Q: What is the target, and where does the binder sit?

A: The target is UPF0311 protein CI15_33070, from Pseudomonadota. A helical minibinder of 74 residues lies against a patch of its strands and adjoining loops. All structures and outcomes here are computed predictions, unverified by measurement.

Q: The target sequence is: MPDSVFETLPVPLKTIATQPLFVMRLDVKPIVVVGQTPGPFRRVGIVPSGTFAGERLSGTVLDGGSDWQTVRDDGSTTLDVRLLLKSDDDVTIAMSYRGVRHGPAELIERLERGQVIDPASYYFRIAPIFEAPAGRYEWLNRIIAVGTGHRFESGPVYSVFEVL

The starting binder is: GPEEAKEELEELIKKLPEQDQVYFELAAQFPQYAQDRGEDLAESGEDPEEAEELAERAEALYKELIRQAKKILQ

Backbone model:
């Protein structure tokens, strides 16, 4: 008999496979700090623009997006982001994602000041979902994505992958 | 061809801020994959029409990235 239940699972239940979806860069205005509330410590990044490029879709990020961040007691940050994307062939796609960013406090402090930091030295991951109209991009409605990010002073870069 | 476009993109990337350099370096994976796959098919000889289409696709993707990079440099 198998050594564990995990070893007997069907292949789709043993691992997660992904493939690249697109890379995205966002322009973010200086963070707006609400501060400590009875719930979260709140700050908000306003996203006026950006670009994304991939094999199956590419385009720009429309004005009006925002990143609603919570800074938690352990120094980690969660992200709650809503964006509108416009494909090069003029289709509007909604993208929303939650994420987590954390690392050693000293490193995060330097990152917050816009200093050059090795992306491998901290954790920054996101989980996007999409809403697309019927047609060429409707398959986006039926996937979950994951991504890795790196923050620069002017905004993040994400590498986004479709979960297969 | 796609190699010329790739080289042009690489020269433009050197002039960009760090955020944009990382973006373009990551985004270049898409034309690079098409270029590499087209070269593999051309080497095998099995599907020369698809090999040519992939080379054209790779070049088009590099040129779109070049256009984006030039816009930032303006």
């Amino acid at each position: 008999m198998p050594d564990s239940v995990f070893e007997t699972l069907p292949v789709p239940l043993k691992t997660i496979a992904t493939q690249p979806l697109f890379v995205m860069r966002l322009d973010v205005k200086p963070i707006v700090v609400v501060g400590q509330t009875p719930g979260p410590f709140r700050r908000v990044g306003i996203v006026p623009s950006g670009t994304f490029a991939g094999e199956r879709l590419s385009g720009t990020v429309l004005d009006g997006g925002s990143d609603w961040q919570t800074v938690r007691d352990d120094g980690s940050t969660t992200l709650d982001v809503r964006l509108l994307l416009k494909s090069d062939d003029d289709v509007t796609i909604a993208m929303s994602y939650r994420g987590v960013r954390h690392g050693p406090a000293e490193l995060i402090e330097r990152l917050e000041r816009g200093q050059v930091i090795d992306p491998a030295s901290y954790y920054f991951r996101i989980a996007p979902i999409f809403e697309a109209p019927a047609g060429r991009y409707e398959w986006l409605n039926r996937i979950i994505a994951v991504g890795t990010g790196h923050r620069f002073e002017s905004g993040p870069v994400y590498s986004v992958f479709e979960v297969l | 061809g796609p190699e010329e476009a790739k080289e042009e993109l690489e020269e433009l990337i050197k002039k960009l801020p760090e955020q944009d350099q990382v973006y373009f370096e990551l985004a270049a994976q898409f034309p690079q994959y098409a270029q590499d796959r087209g070269e593999d098919l051309a080497e095998s000889g099995e599907d020369p029409e698809e090999a040519e289409e992939l080379a054209e696709r790779a070049e088009a993707l590099y040129k779109e990235l070049i256009r984006q990079a030039k816009k930032i440099l303006q």

What does F to N at position 30 of the binder do?

A: The predicted effect is strongly negative. F30, on helix 2, rests against target P20, G54 and E55, whereas the N variant has no reliable placement. A small polar amide probably cannot replace the ring's broad surface. The start remains the current lead.

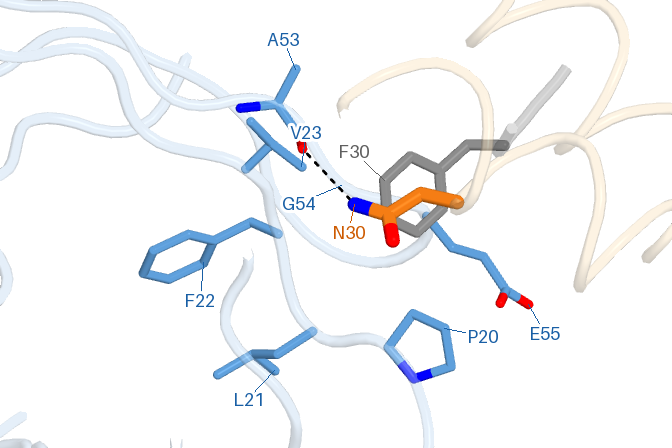
F to N at position 30 near target P20, G54 and E55, with the old side chain gray, the new one orange and target residues blue. Here and below, any dashes link polar atoms that lie close in one sampled model; some don't hold up in repeat predictions, and the text doesn't count them.

Q: What about E to Y at position 18 with F to Y at position 30?

A: The pair is predicted to impair binding and is dropped. Position 18, on helix 2, still touches target F152. Y30 keeps the old ring's neighbors and adds target F22, hydrogen bonding to its backbone. However, binder Q19 loses hydrogen bonds to target R25 and the target L26 backbone, which may outweigh that gain.

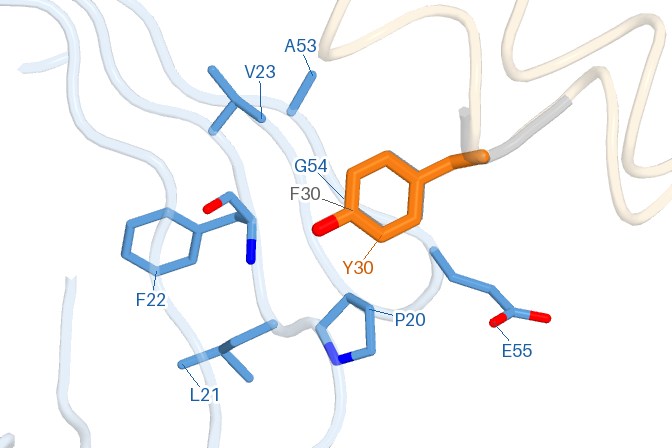
F to Y at position 30 near target P20, F22 and E55.

Q: And Y to L at position 23?

A: This is predicted to impair binding severely. Y23, on helix 2, lies across target V23, M24, R25, T51, F52 and V157 and hydrogen bonds to T51. With L, no convincing complex emerges, suggesting that hydrophobicity alone is insufficient.

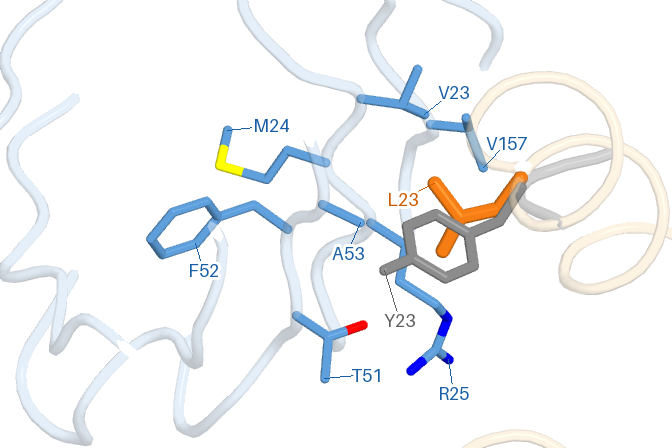
Y to L at position 23, overlaid on the earlier pose near target V23, R25 and T51.

Q: How does Y to F at position 23 fare?

A: The predicted effect is positive, and this becomes the current lead. F gives up the hydrogen bond and the contact with target V157 but keeps the other packing. The ring seems to be what matters, and the hydroxyl may cost more to bury than its bond repays.

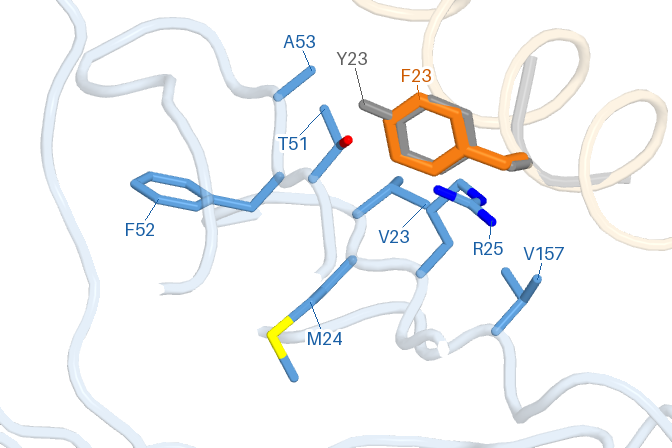
Y to F at position 23 near target V23, T51 and F52.

Q: What follows from F to L at position 30 with Q to Y at position 68?

A: A large negative effect is predicted. In the current lead, F30 covers target P20, F22, A53, G54 and E55, while Q68, on helix 3, grazes target T51. The variant cannot be placed reliably, and either mutation could be responsible.

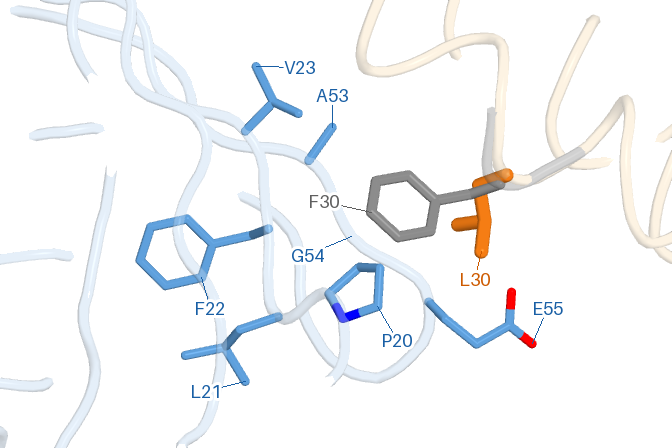
F to L at position 30, overlaid on the earlier pose near target P20, F22 and G54.

Q: And E to I at position 18 with F to L at position 30?

A: This step is also predicted to impair binding greatly. E18 touches target V116 and F152 in the current lead, but the variant's contacts are uncertain. The shared loss of the F30 ring is a plausible cause, though neither step isolates it.

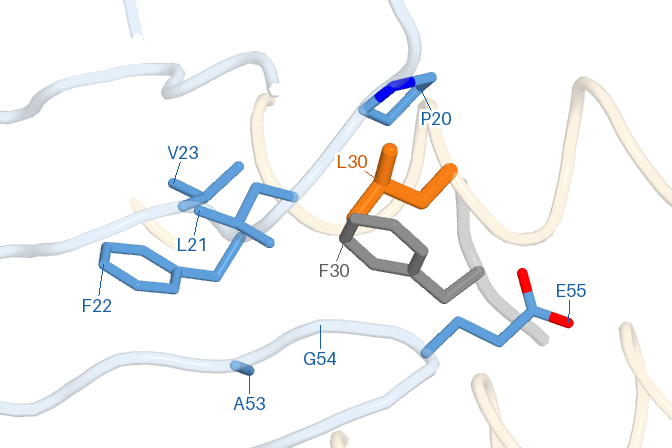
F to L at position 30 near target P20, A53 and E55.

Q: What does E to F at position 64 do?

A: It is predicted to improve binding and joins the current lead. E64, on helix 3, puts a negative charge beside target D88. F instead settles against target T51, S58, G59 and D88, probably replacing repulsion with packing. Elsewhere, binder F23, F30 and Q68 gain contacts, while E18 loses its own and Q19 loses a hydrogen bond.

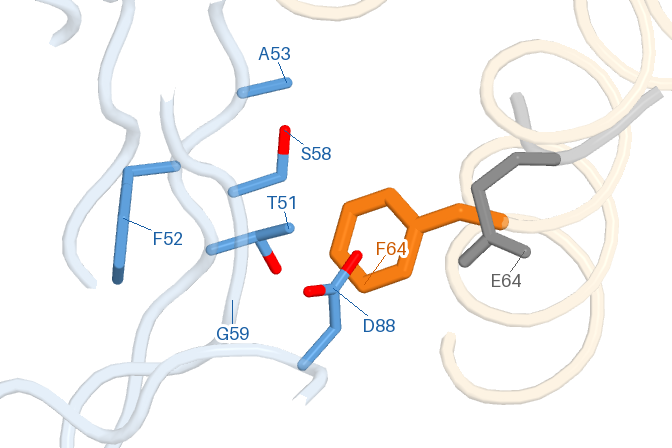
E to F at position 64 near target T51, S58, G59 and D88.

Q: What about D to T at position 20?

A: Its predicted effect is strongly negative. D20, on helix 2, forms a salt bridge with target R25. Neutral T finds no lasting partner, the binder shifts, and its Q19 loses a hydrogen bond to target S154. The charge pair may hold the helix in position.

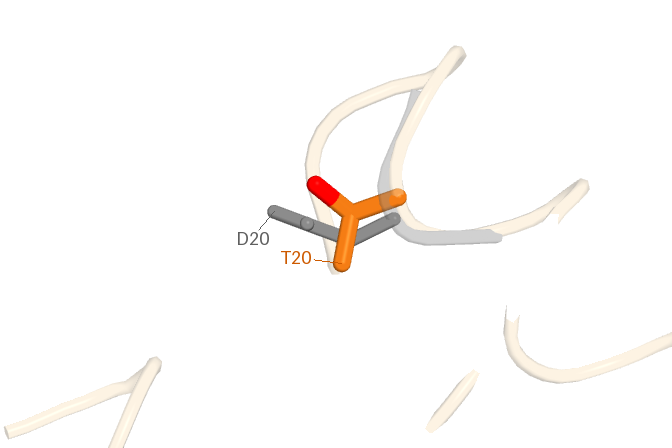
D to T at position 20, with the old binder overlaid on the new pose.

Q: And F to R at position 23 with R to M at position 57?

A: Together they are predicted to impair binding sharply, leaving no dependable placement. They put a charge where F23 covers the target strands and remove the salt bridge from R57, on helix 3, to target E55. Their separate costs are unknown.

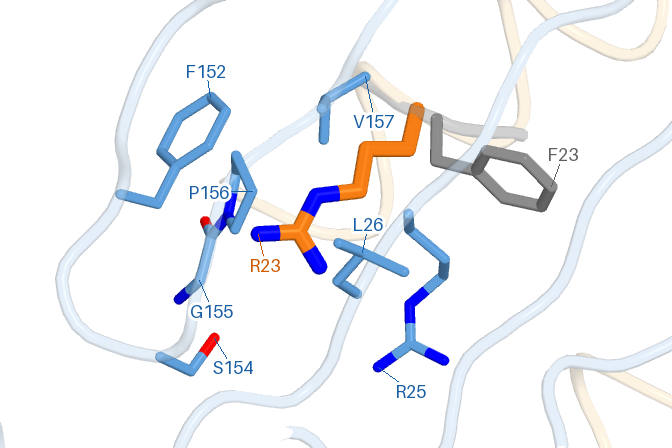
F to R at position 23, overlaid on the earlier pose near target R25, F152 and V157.

Q: How about F to I at position 23?

A: The predicted effect is negative and large. The ring's contacts around target V23 and F52 give way to an unresolved interface. Like L, branched I probably cannot match a flat aromatic face.

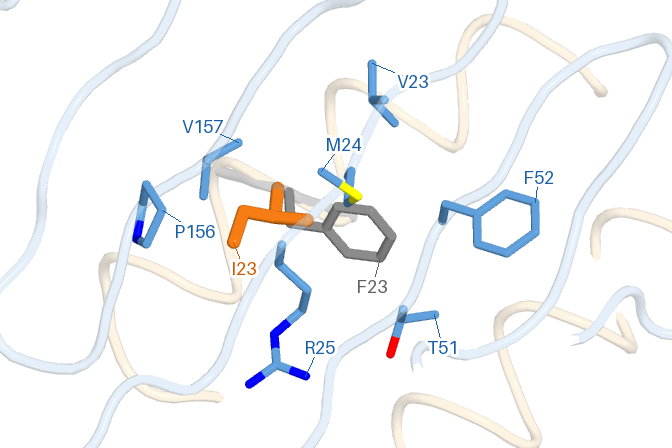
F to I at position 23, overlaid on the earlier pose near target V23, T51 and F52.

Q: What comes of Y to K at position 33 with D to E at position 40?

A: This step is predicted to improve binding, so both helix 2 mutations enter the current lead. Y33 has no stable partner, whereas K33 forms a salt bridge with target E55. Neither D nor E at position 40 consistently touches the target. The new charge pair is the likelier explanation, although it is not isolated.

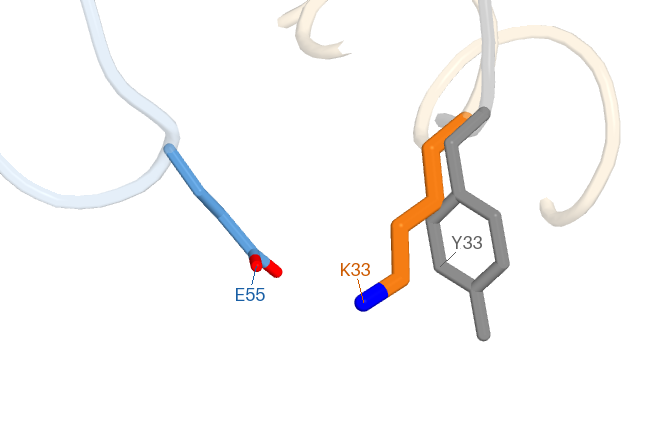
Y to K at position 33 near target E55.

Q: And L to M at position 61?

A: The predicted effect is about neutral, so L stays. On helix 3, L61 brushes target G54 and S58, and M brushes target G54 and E55. Such light contact probably does little to distinguish them.

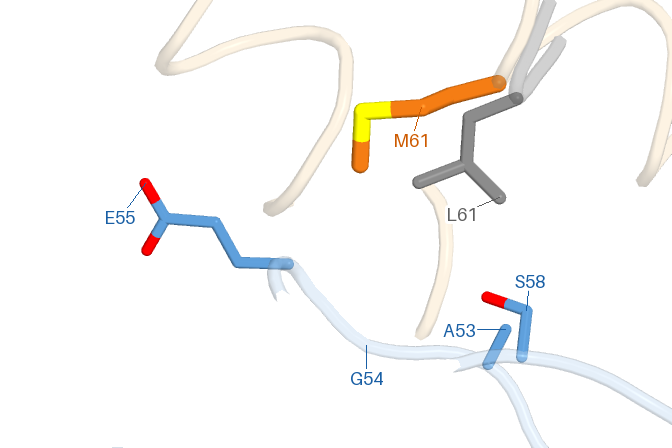
L to M at position 61 near target G54, E55 and S58.

Q: What about F to E at position 23 with Q to W at position 29?

A: A strongly negative effect is predicted, with no clear bound arrangement. Q29, on helix 2, only skims target P20 and V23. An acid replacing the well-packed F23 is likely costly, but bulky W may contribute.

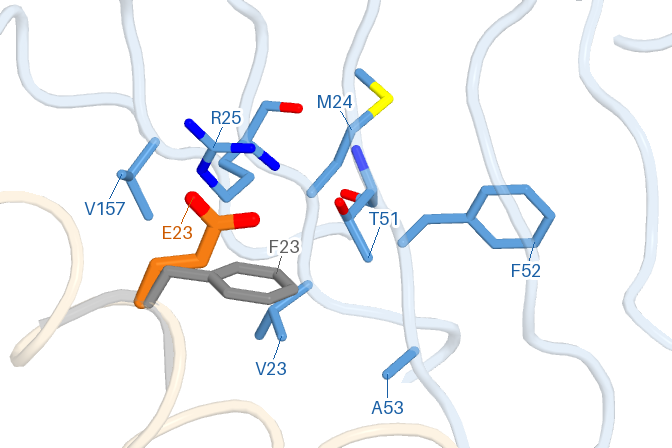
F to E at position 23, overlaid on the earlier pose near target V23, R25 and F52.

Q: What does A to Y at position 27 do?

A: It is predicted to impair binding badly. A27, on helix 2, lightly touches target V23 and A53, and the Y variant has no trustworthy placement. There may be no room for a ring.

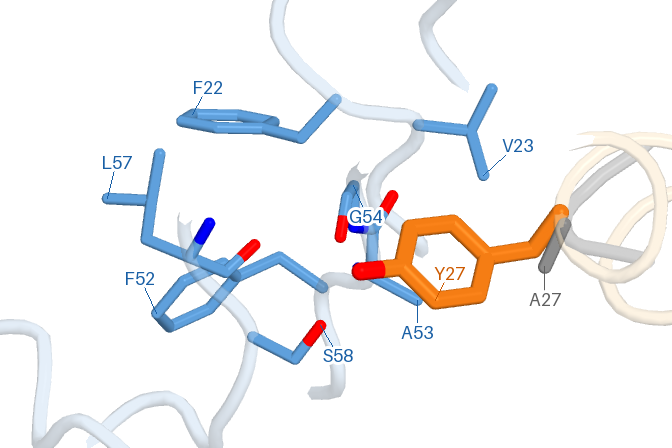
A to Y at position 27, overlaid on the earlier pose near target V23 and A53.

Q: How does F to I at position 23 fare now that the current lead carries K33 and E40?

A: The predicted effect is again strongly negative. Without the ring across the target strands, the complex is uncertain, and the K33 salt bridge apparently cannot compensate.

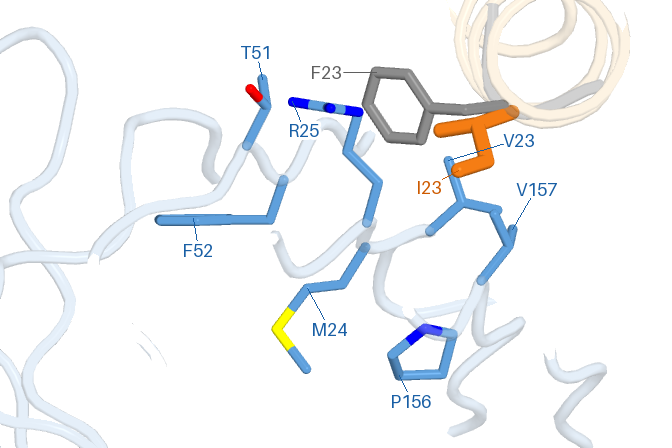
F to I at position 23, overlaid on the earlier pose near target M24, F52 and V157.

Q: And F to Y at position 30 by itself?

A: It is predicted to impair binding, so F stays. Y keeps target P20, A53, G54 and E55 as neighbors but loses target F22 and V23. The hydroxyl may make the ring harder to seat.

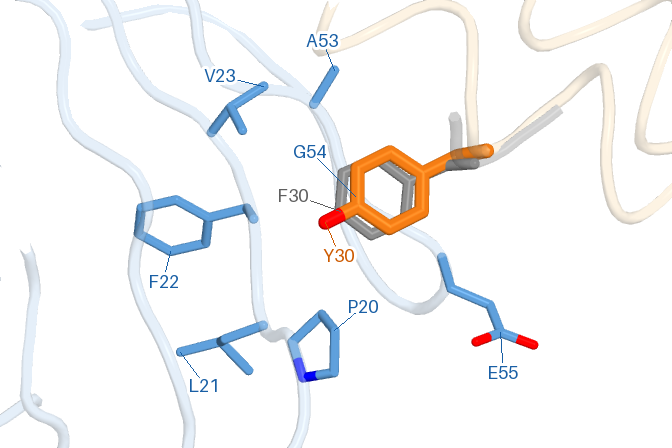
F to Y at position 30 near target P20, F22 and V23.

Q: What about D to E at position 20?

A: Predicted binding is essentially unchanged, and D stays. E preserves the salt bridge and adds packing against target R25, but approaches the negative charge of target D27. These effects may cancel.

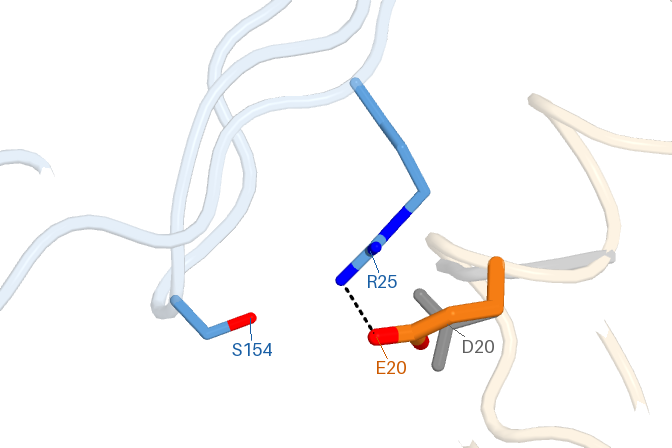
D to E at position 20 near target R25 and S154.

Q: Which design ranks highest overall?

A: The current lead, with Y to F at position 23, Y to K at position 33, D to E at position 40 and E to F at position 64. Its interface is confidently modelled, and the mutations together are predicted to improve binding greatly over the start.

Its sequence is: GPEEAKEELEELIKKLPEQDQVFFELAAQFPQKAQDRGEELAESGEDPEEAEELAERAEALYKFLIRQAKKILQ

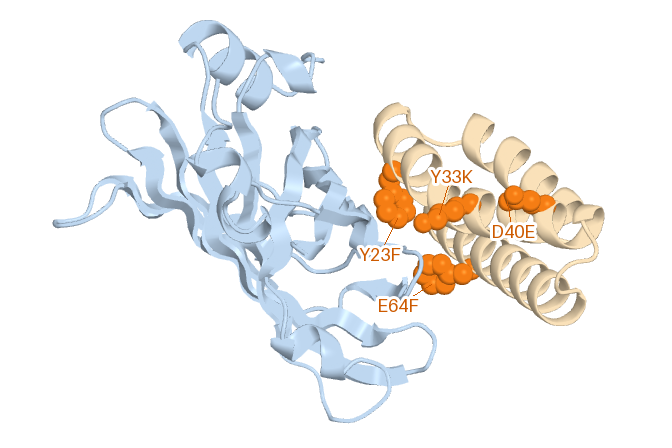
The final complex, with the target pale blue, the binder pale orange and side chains that differ from the start as orange spheres.

Q: What does this target want from a binder?

A: The predictions favor three F rings: binder position 23 on the strands around target V23 and F52, position 30 by target P20 and G54, and position 64 near target S58 and D88. They also favor D or E at position 20 facing target R25, and probably K at position 33 facing target E55. Binder Q19, V22, L26, Q68 and I72 add supporting contacts.

They favor F over Y at positions 23 and 30, and weigh heavily against losing either ring. Other choices to avoid are a bulky residue at position 27, loss of the acid at position 20, and a negative charge beside target D88.